# Fitting a minibinder to the β-strands of leucine–tRNA ligase

An exposed isoleucine on a β-strand marks this site, amid other hydrophobic side chains bordered by lysines. The target is a Bacillota leucine–tRNA ligase, possibly a single domain of it, and the binder is a helical protein of 65 residues.

Target sequence: MLGHEGTVSYEAWPTYDEAKLVSDTITIIAKVNGKLRARIDVRAGSSKEDMLEIAMAHENVQNFISGKEIVKTIAVPGKLVNIVVK

Starting binder: LDEAVRRFRAIGATEEANFFVALLEATGDKREAANLFLDYRELKEGKGSRRYRRYARIVRDYVNQ

This is the structural model for those sequences.
């Protein structure tokens, strides 16, 4: 299923270096307290801040962090996010 | 750390070395980094694989030094 034709085909052509459509999504591991809670898709090259934002917004991740204090976050671009709560 | 990276590279695992270094930077704790690294590699390699066992030896030797 190639989905919605014409959504991203020629849209970015004005900036030819940026027209290298690295639109690849990669699946990263989102953990809470070291336990796998979600596999989330992010754009390749997403910053660790972007990955954290997406992981924090994920419904299942929220199920395990809601109402708790975030002690620290670990993020490695393209690989994983681990959110430590107490 | 130079020794652990050298051992990774010796088995053709440069990307894995880079990942472990990134975990060390992100966690500031070699034991935490090792646990995250090995759990991730287990998902990718399987715990019974020779590659996983080689990664585990390198990482655990580093943590125990």
């Amino acid at each position: 299923m190639l989905g919605h034709e014409g959504t991203v085909s020629y849209e970015a052509w004005p900036t030819y270096d940026e027209a290298k459509l690295v639109s690849d999504t990669i699946t990263i591991i989102a953990k809470v307290n070291g336990k796998l809670r979600a596999r989330i898709d992010v754009r390749a090259g997403s910053s660790k801040e972007d990955m954290l934002e997406i992981a924090m917004a994920h419904e299942n991740v929220q199920n395990f962090i809601s109402g708790k204090e975030i002690v620290k976050t670990i993020a490695v671009p393209g690989k994983l996010v681990n959110i430590v709560v107490k | 750390l130079d020794e652990a990276v050298r051992r990774f590279r010796a088995i053709g695992a440069t990307e894995e070395a880079n990942f472990f270094v990134a975990l060390l930077e992100a966690t500031g704790d070699k034991r935490e980094a090792a646990n995250l690294f090995l759990d991730y590699r287990e998902l990718k390699e399987g715990k019974g694989s020779r590659r996983y066992r080689r990664y585990a030896r390198i990482v655990r030797d580093y943590v125990n030094q």

All structures and binding changes here are computational predictions, not observations. Each round alters the parent sequence, meaning the best design so far. Residues belong to the binder unless introduced as the target's. Initially, helix 2 presents F19, A22, L23 and T27 to the site, while helix 3 presents E32, L36, D39, Y40 and L43.

## Round 1

A26 grazes target I74 and A75, E32 forms a salt bridge with target K72, and L43 rests on target I29. What's the binding verdict on A26->Q/E32->F/L43->F?

Indifferent: no real change is predicted, and the parent sequence stays. Q26 meets target I74 and hydrogen-bonds with target K72 and A75, F32 covers target I74 and V84, and F43 spans target I29 and R39. These gains may merely offset the lost salt bridge.

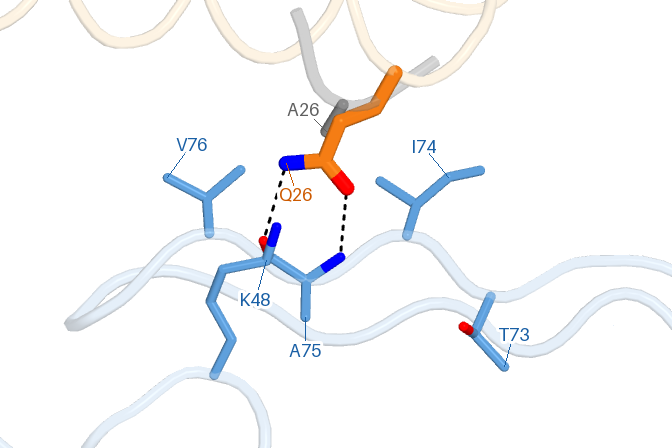
A26->Q is shown with the old side chain gray, the new one orange, and target residues, including I74 and A75, blue. In every panel, a dashed line is a polar contact in that particular model; the text follows the consensus of the predictions, so the two can differ.

## Round 2

E32 pairs with target K72, and L43 touches target I29. In which direction does E32->F/L43->F shift affinity?

Downward; predicted affinity drops steeply, and no reliable bound arrangement emerges. Only the absence of Q26 separates this variant from round 1, so the glutamine appears to compensate for an otherwise costly pair.

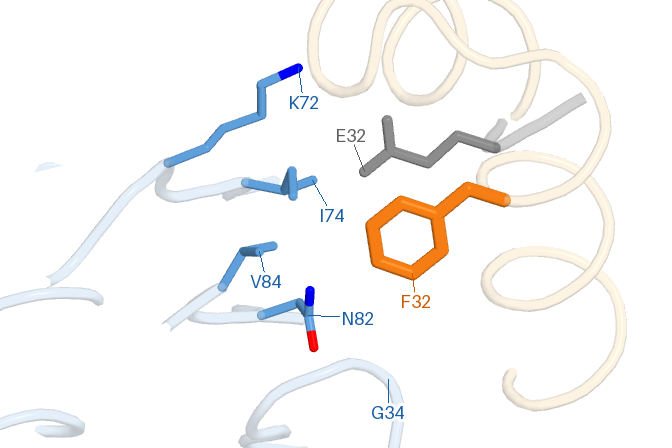
E32->F is shown with target K72, I74 and V84.

## Round 3

A4, in helix 1, has no lasting target contact, while L43 lies against target I29. Does A4->V/L43->F enhance binding?

No, it reduces predicted binding. F43 reaches target I29 and R39, and Y40 gains target L80. These added contacts do not explain the decline.

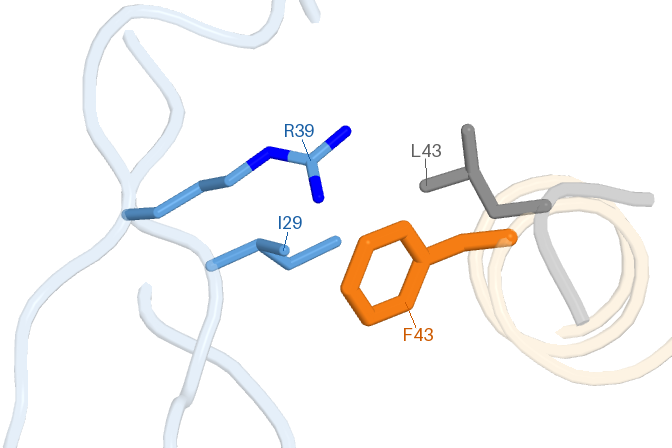
L43->F appears beside target I29 and R39.

## Round 4

A22 sits against target V76, and L36 against target I74 and N82. What's the verdict on A22->M/L36->I?

Unfavorable: much weaker binding is predicted, and the binder cannot be placed with confidence. Methionine may crowd a space suited to alanine, or β-branched isoleucine may fit helix 3 poorly.

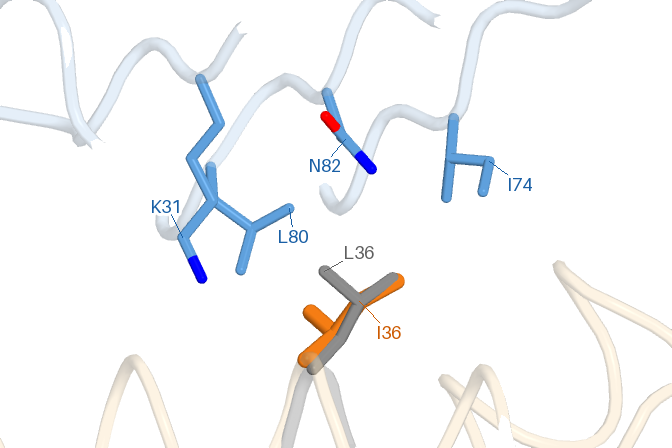
L36->I is drawn with target K31, I74 and N82.

## Round 5

F19, A22 and L23 surround target V76, with F19 also touching target K79 and L80, and L23 target L80. L36 meets target I74 and N82. Which way does F19->E/A22->L/L23->M/L36->I move affinity?

Downward; computed affinity falls sharply, with no dependable pose. Putting a charge into a hydrophobic cluster is a plausible cost, although positions 22 and 36 also change, as in round 4.

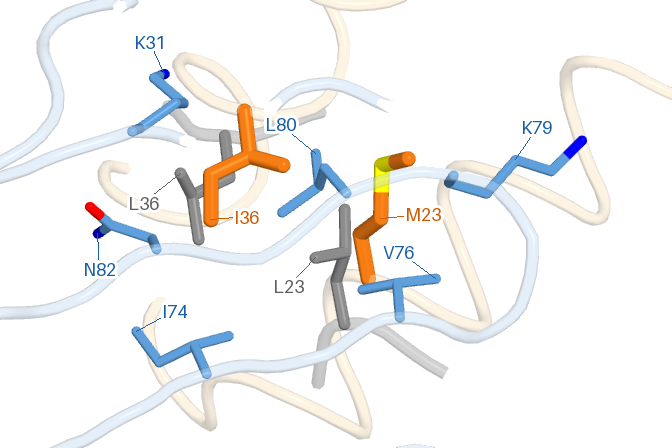
L36->I and L23->M appear with target I74, V76, L80 and N82.

## Round 6

D2, in a loop, has no steady target partner. A26 brushes target I74 and A75, and L43 contacts target I29. Does D2->P/A26->Q/L43->F enhance binding?

Yes, it enhances predicted binding and becomes the parent sequence. Q26 lies on target I74 and hydrogen-bonds to the backbone of target A75, while F43 covers target T27, I29 and R39. E15 gains contact with target K79, and L23 loses target L80. Glutamine's amide suits exposed strand backbone and probably helps, as rounds 1 and 2 suggest, but this round cannot apportion the credit.

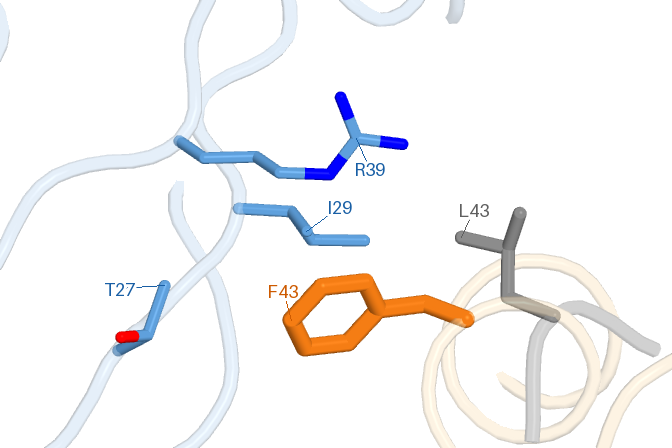
L43->F is shown with target T27, I29 and R39.

## Round 7

E32 still forms its salt bridge with target K72, and R41 makes no persistent target contact. What's the binding verdict on E32->F/R41->I?

Favorable: binding is predicted to strengthen, and both replacements carry forward. F32 settles on target I74 and V84, the backbone of binder T27 hydrogen-bonds to target K72, and I41 finds no steady partner. Covering hydrophobic surface may outweigh an exposed ion pair here. Yet F32 also appears in rounds 1 and 2 without a gain, so the background or I41 may matter.

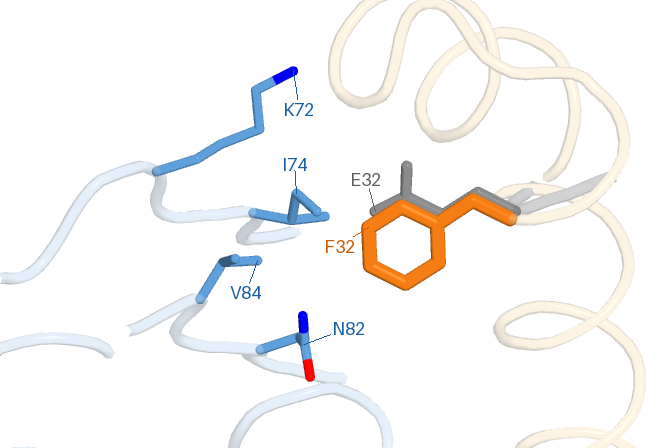
E32->F is drawn among target K72, I74 and V84.

## Round 8

L23 touches target V76. Q26 and T27 flank target I74, bonding to target A75 and K72 respectively, and F43 covers target I29 and R39. In which direction does L23->Q/Q26->I/T27->P/F43->K shift affinity?

Downward; a large loss is predicted, and the pose is unresolved. Isoleucine lacks glutamine's amide, proline may distort helix 2, and lysine could repel target R39.

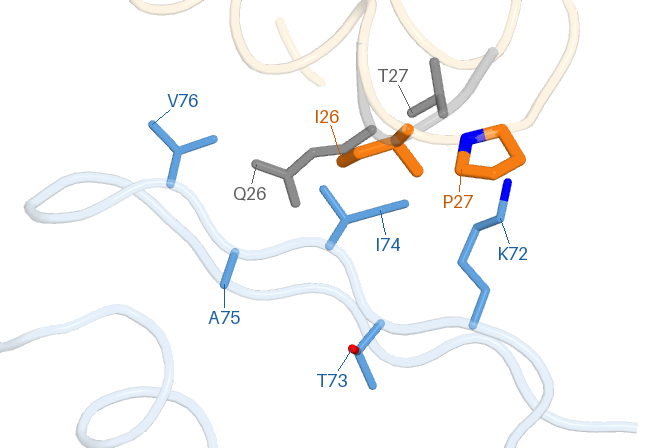
Q26->I and T27->P are overlaid on the parent's pose near target K72, I74 and A75.

## Round 9

Y40 lies against target I29 and K79, while V21, E42 and K44 lack stable target contacts. Does V21->A/Y40->L/E42->D/K44->R enhance binding?

Yes, modelled binding improves, making this the parent sequence. L40 keeps tyrosine's partners, A21 and D42 remain unengaged, and L36 loses target I74. R44 hydrogen-bonds to the backbone of target T27 and G78, despite the nearby positive charge of target K79. Arginine's broad guanidinium group can bridge backbone carbonyls, a plausible source of the gain, though its effect is not isolated.

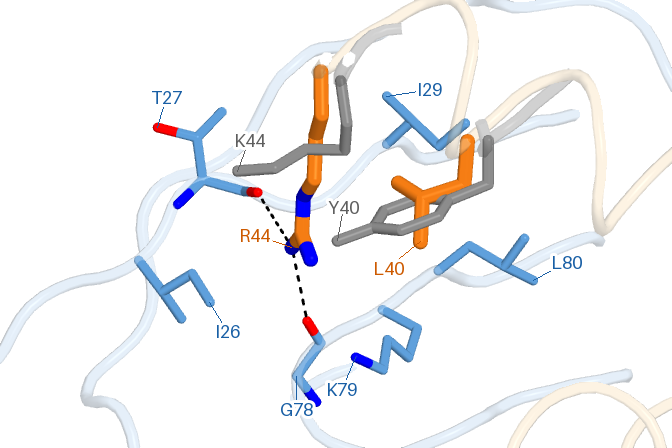
Y40->L and K44->R appear with target T27, I29, G78 and K79.

## Round 10

E15 forms a salt bridge with target K79, L36 touches target K31 and N82, and R44 bonds to target T27 and G78. What's the verdict on E15->A/L36->R/R44->L?

Unfavorable: far weaker binding is expected, with no convincing complex. Alanine and leucine cannot make those polar links, and R36 would bring positive charge close to target K31.

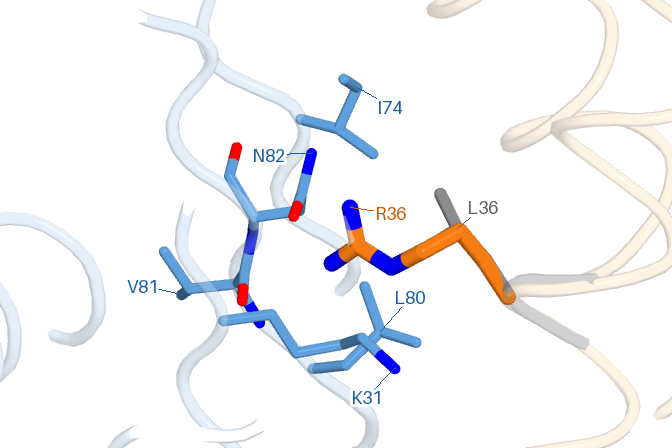
L36->R is overlaid on the parent's pose beside target K31, I74 and N82.

## Round 11

L23 contacts target V76, L36 target K31 and N82, and L40 target I29 and K79. D39 pairs with target K31. Which way does L23->M/L36->F/D39->E/L40->Y move affinity?

Downward; predicted affinity drops greatly, leaving the placement uncertain. Every side chain gets longer or bulkier, so crowding is plausible. Tyrosine fits position 40 in earlier designs, which casts more suspicion on the other replacements or their combination.

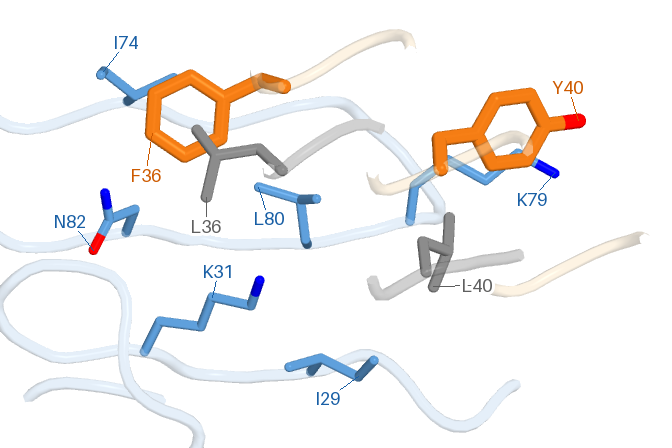
L36->F and L40->Y are shown with target I29, K31, K79 and N82.

## Round 12

L23 touches target V76. Q26 rests on target I74 and bonds to target K72 and A75, while R44 bonds to target T27 and G78. Does L23->T/Q26->P/R44->Q enhance binding?

No, it greatly reduces predicted binding, and no trustworthy pose results. Proline removes the side-chain amide and may disrupt helix 2, while the shorter residues at 23 and 44 may not reach their partners.

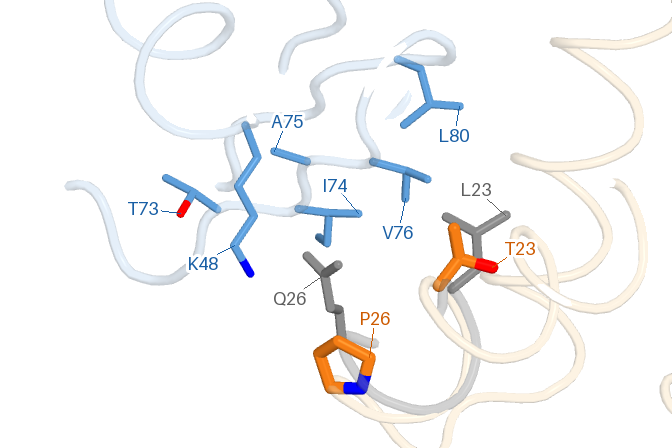
Q26->P and L23->T are laid onto the parent's pose near target I74, A75 and V76.

## Round 13

L23 meets target V76, and Q26 engages target K72, I74 and A75. F32 covers target I74 and V84, and L40 touches target I29 and K79. What's the binding verdict on L23->A/Q26->F/F32->Q/L40->F?

Unfavorable: computed binding is much weaker, without a well-defined interface. Exchanging glutamine and phenylalanine probably mismatches both, putting a ring by polar backbone and an amide on hydrophobic surface. The other replacements may add to the cost.

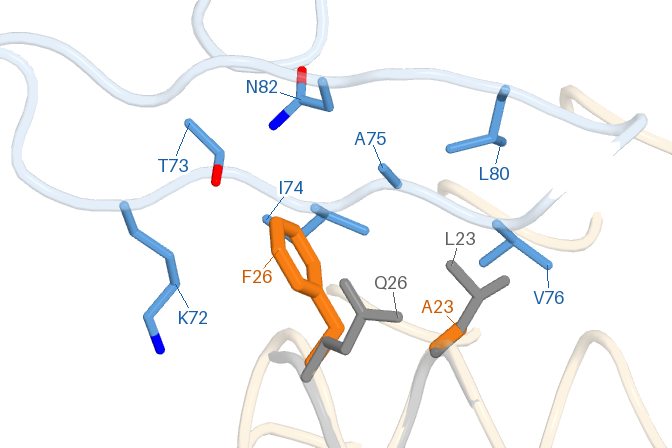
Q26->F and L23->A are superimposed on the parent's pose with target I74, A75 and V76.

## Round 14

E15 pairs with target K79, and Q26 bonds to target K72 and A75. F32 lies on target I74 and V84, and L40 on target I29 and K79. In which direction does E15->R/Q26->R/F32->L/L40->M shift affinity?

Downward; affinity is expected to fall steeply, and no pose is reliable. Trading an acid away and adding arginines may cause repulsion at this lysine-rich site.

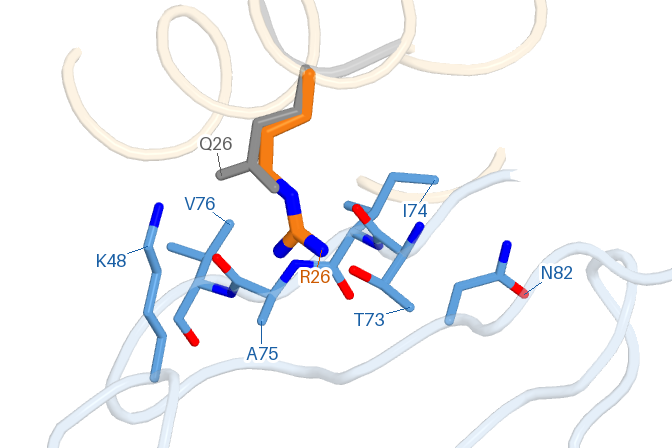
Q26->R is placed on the parent's pose near target K48, I74 and A75.

## Round 15

A22 contacts target V76, D39 forms a salt bridge with target K31, and L40 meets target I29 and K79. Does A22->D/D39->N/L40->F enhance binding?

No, predicted binding is far weaker. D22 only grazes target K48 and V76, and N39 scarcely reaches target K31. F40 keeps leucine's partners, but F43 loses target T27, and R44 parts from target G78 and K79. Likely costs include the broken salt bridge and a charge beside hydrophobic target V76.

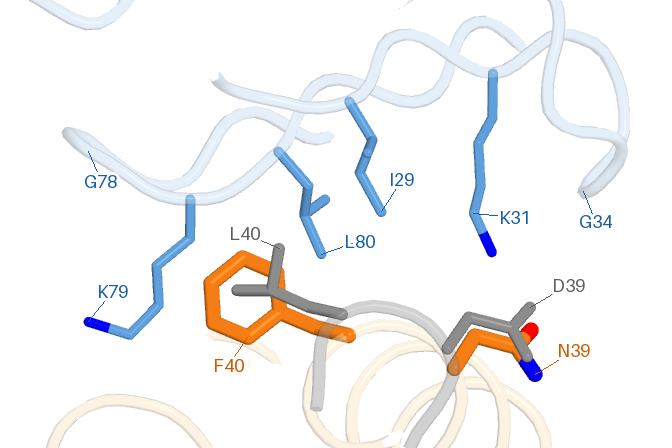
L40->F and D39->N appear with target I29, K31 and K79.

## Round 16

Q26 engages target K72, I74 and A75, F43 spans target T27, I29 and R39, and R44 bonds to target T27 and G78. What's the verdict on Q26->K/F43->H/R44->K?

Unfavorable: much weaker binding is predicted, with the binder's position unsettled. Lysine probably reproduces neither glutamine's nor arginine's hydrogen-bond geometry, and histidine offers less hydrophobic surface than phenylalanine.

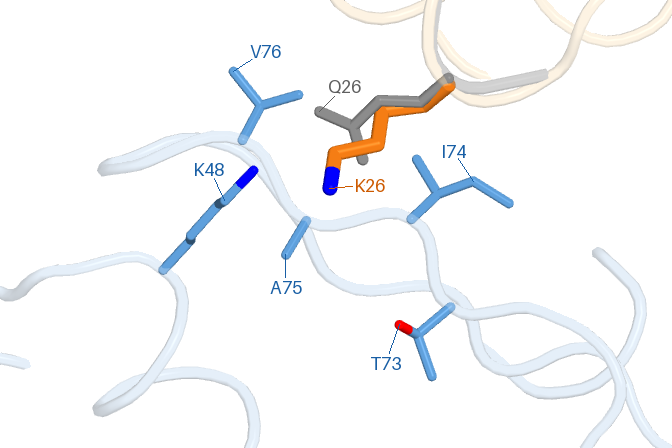
Q26->K is overlaid on the parent's pose beside target K48, I74 and A75.

## Round 17

E15 pairs with target K79, while Q26 touches target I74 and bonds to target K72 and A75. Which way does E15->D/Q26->L move affinity?

Downward; the predicted loss is large, and no clear pose emerges. Leucine cannot make a side-chain hydrogen bond, and aspartate keeps the charge but may fall short of target K79. Either could be responsible.

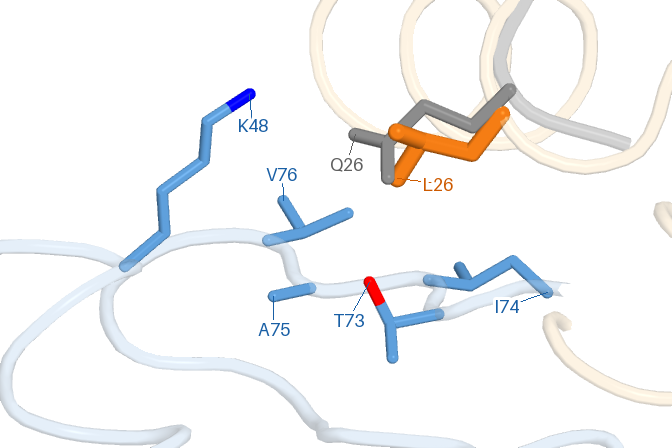
Q26->L is laid onto the parent's pose with target I74, A75 and V76.

## Round 18

A21 has no regular target partner. Q26 bonds to target K72 and A75, F32 covers target I74 and V84, and R44 bonds to target T27 and G78. Does A21->V/Q26->A/F32->E/R44->P enhance binding?

No, it sharply reduces computed binding and yields no dependable complex. Restoring the starting residues at 21, 26 and 32 probably surrenders the contacts gained around target I74, while proline removes arginine's hydrogen bonds and may kink helix 3.

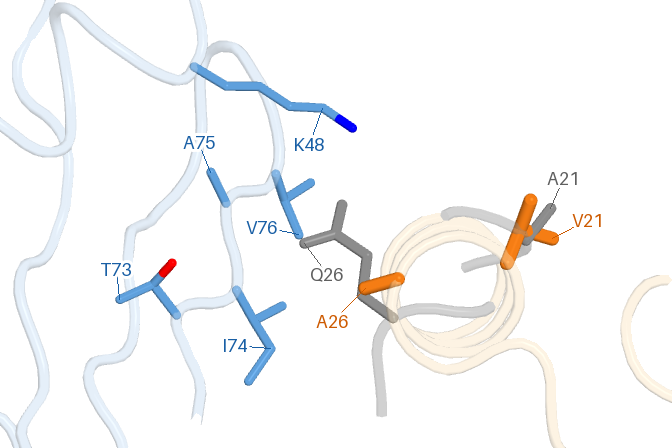
Q26->A and A21->V are superimposed on the parent's pose near target I74, A75 and V76.

## What this target wants from a binder

The best design comes from round 9 and carries D2->P/V21->A/A26->Q/E32->F/Y40->L/R41->I/E42->D/L43->F/K44->R. It is predicted to bind far better than the starting design, with a confidently modelled interface.

Final binder: LPEAVRRFRAIGATEEANFFAALLEQTGDKRFAANLFLDLIDFREGKGSRRYRRYARIVRDYVNQ

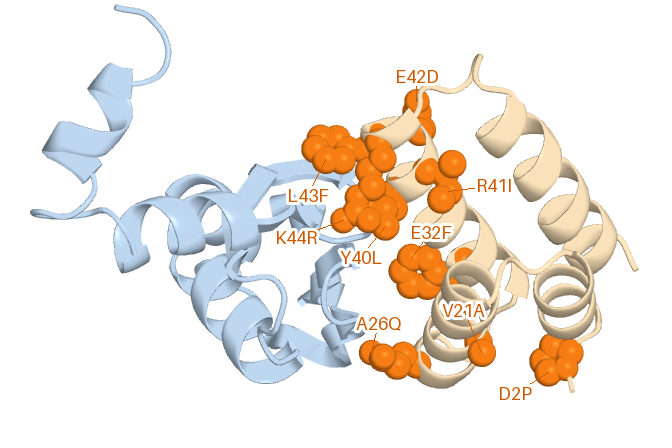
The whole final complex shows the target in pale blue and the binder in pale orange, with side chains that differ from the start as orange spheres.

The predictions favor a closely fitted hydrophobic face. On helix 2, aromatic F19, small A22 and aliphatic L23 enclose target V76. On helix 3, F32 covers target I74 and V84, L36 fits against target K31 and N82, and L40 and F43 share target I29.

Around that face, they favor polar groups that reach the target's backbone: glutamine at 26 for target A75, the best-supported single choice, and arginine at 44 for target T27 and G78. The backbone of binder Q26 and T27 engages target K72, while the acids E15 and D39 pair with target K79 and K31 respectively.

The predictions disfavor variants that enlarge A22, replace L23, L36 or Q26, or put proline in the contacting helices. The same goes for those that remove the paired acids or add positive charge at 15, 26, 36 or 43. Since every round combines replacements, these cautions apply most firmly to the combinations tried.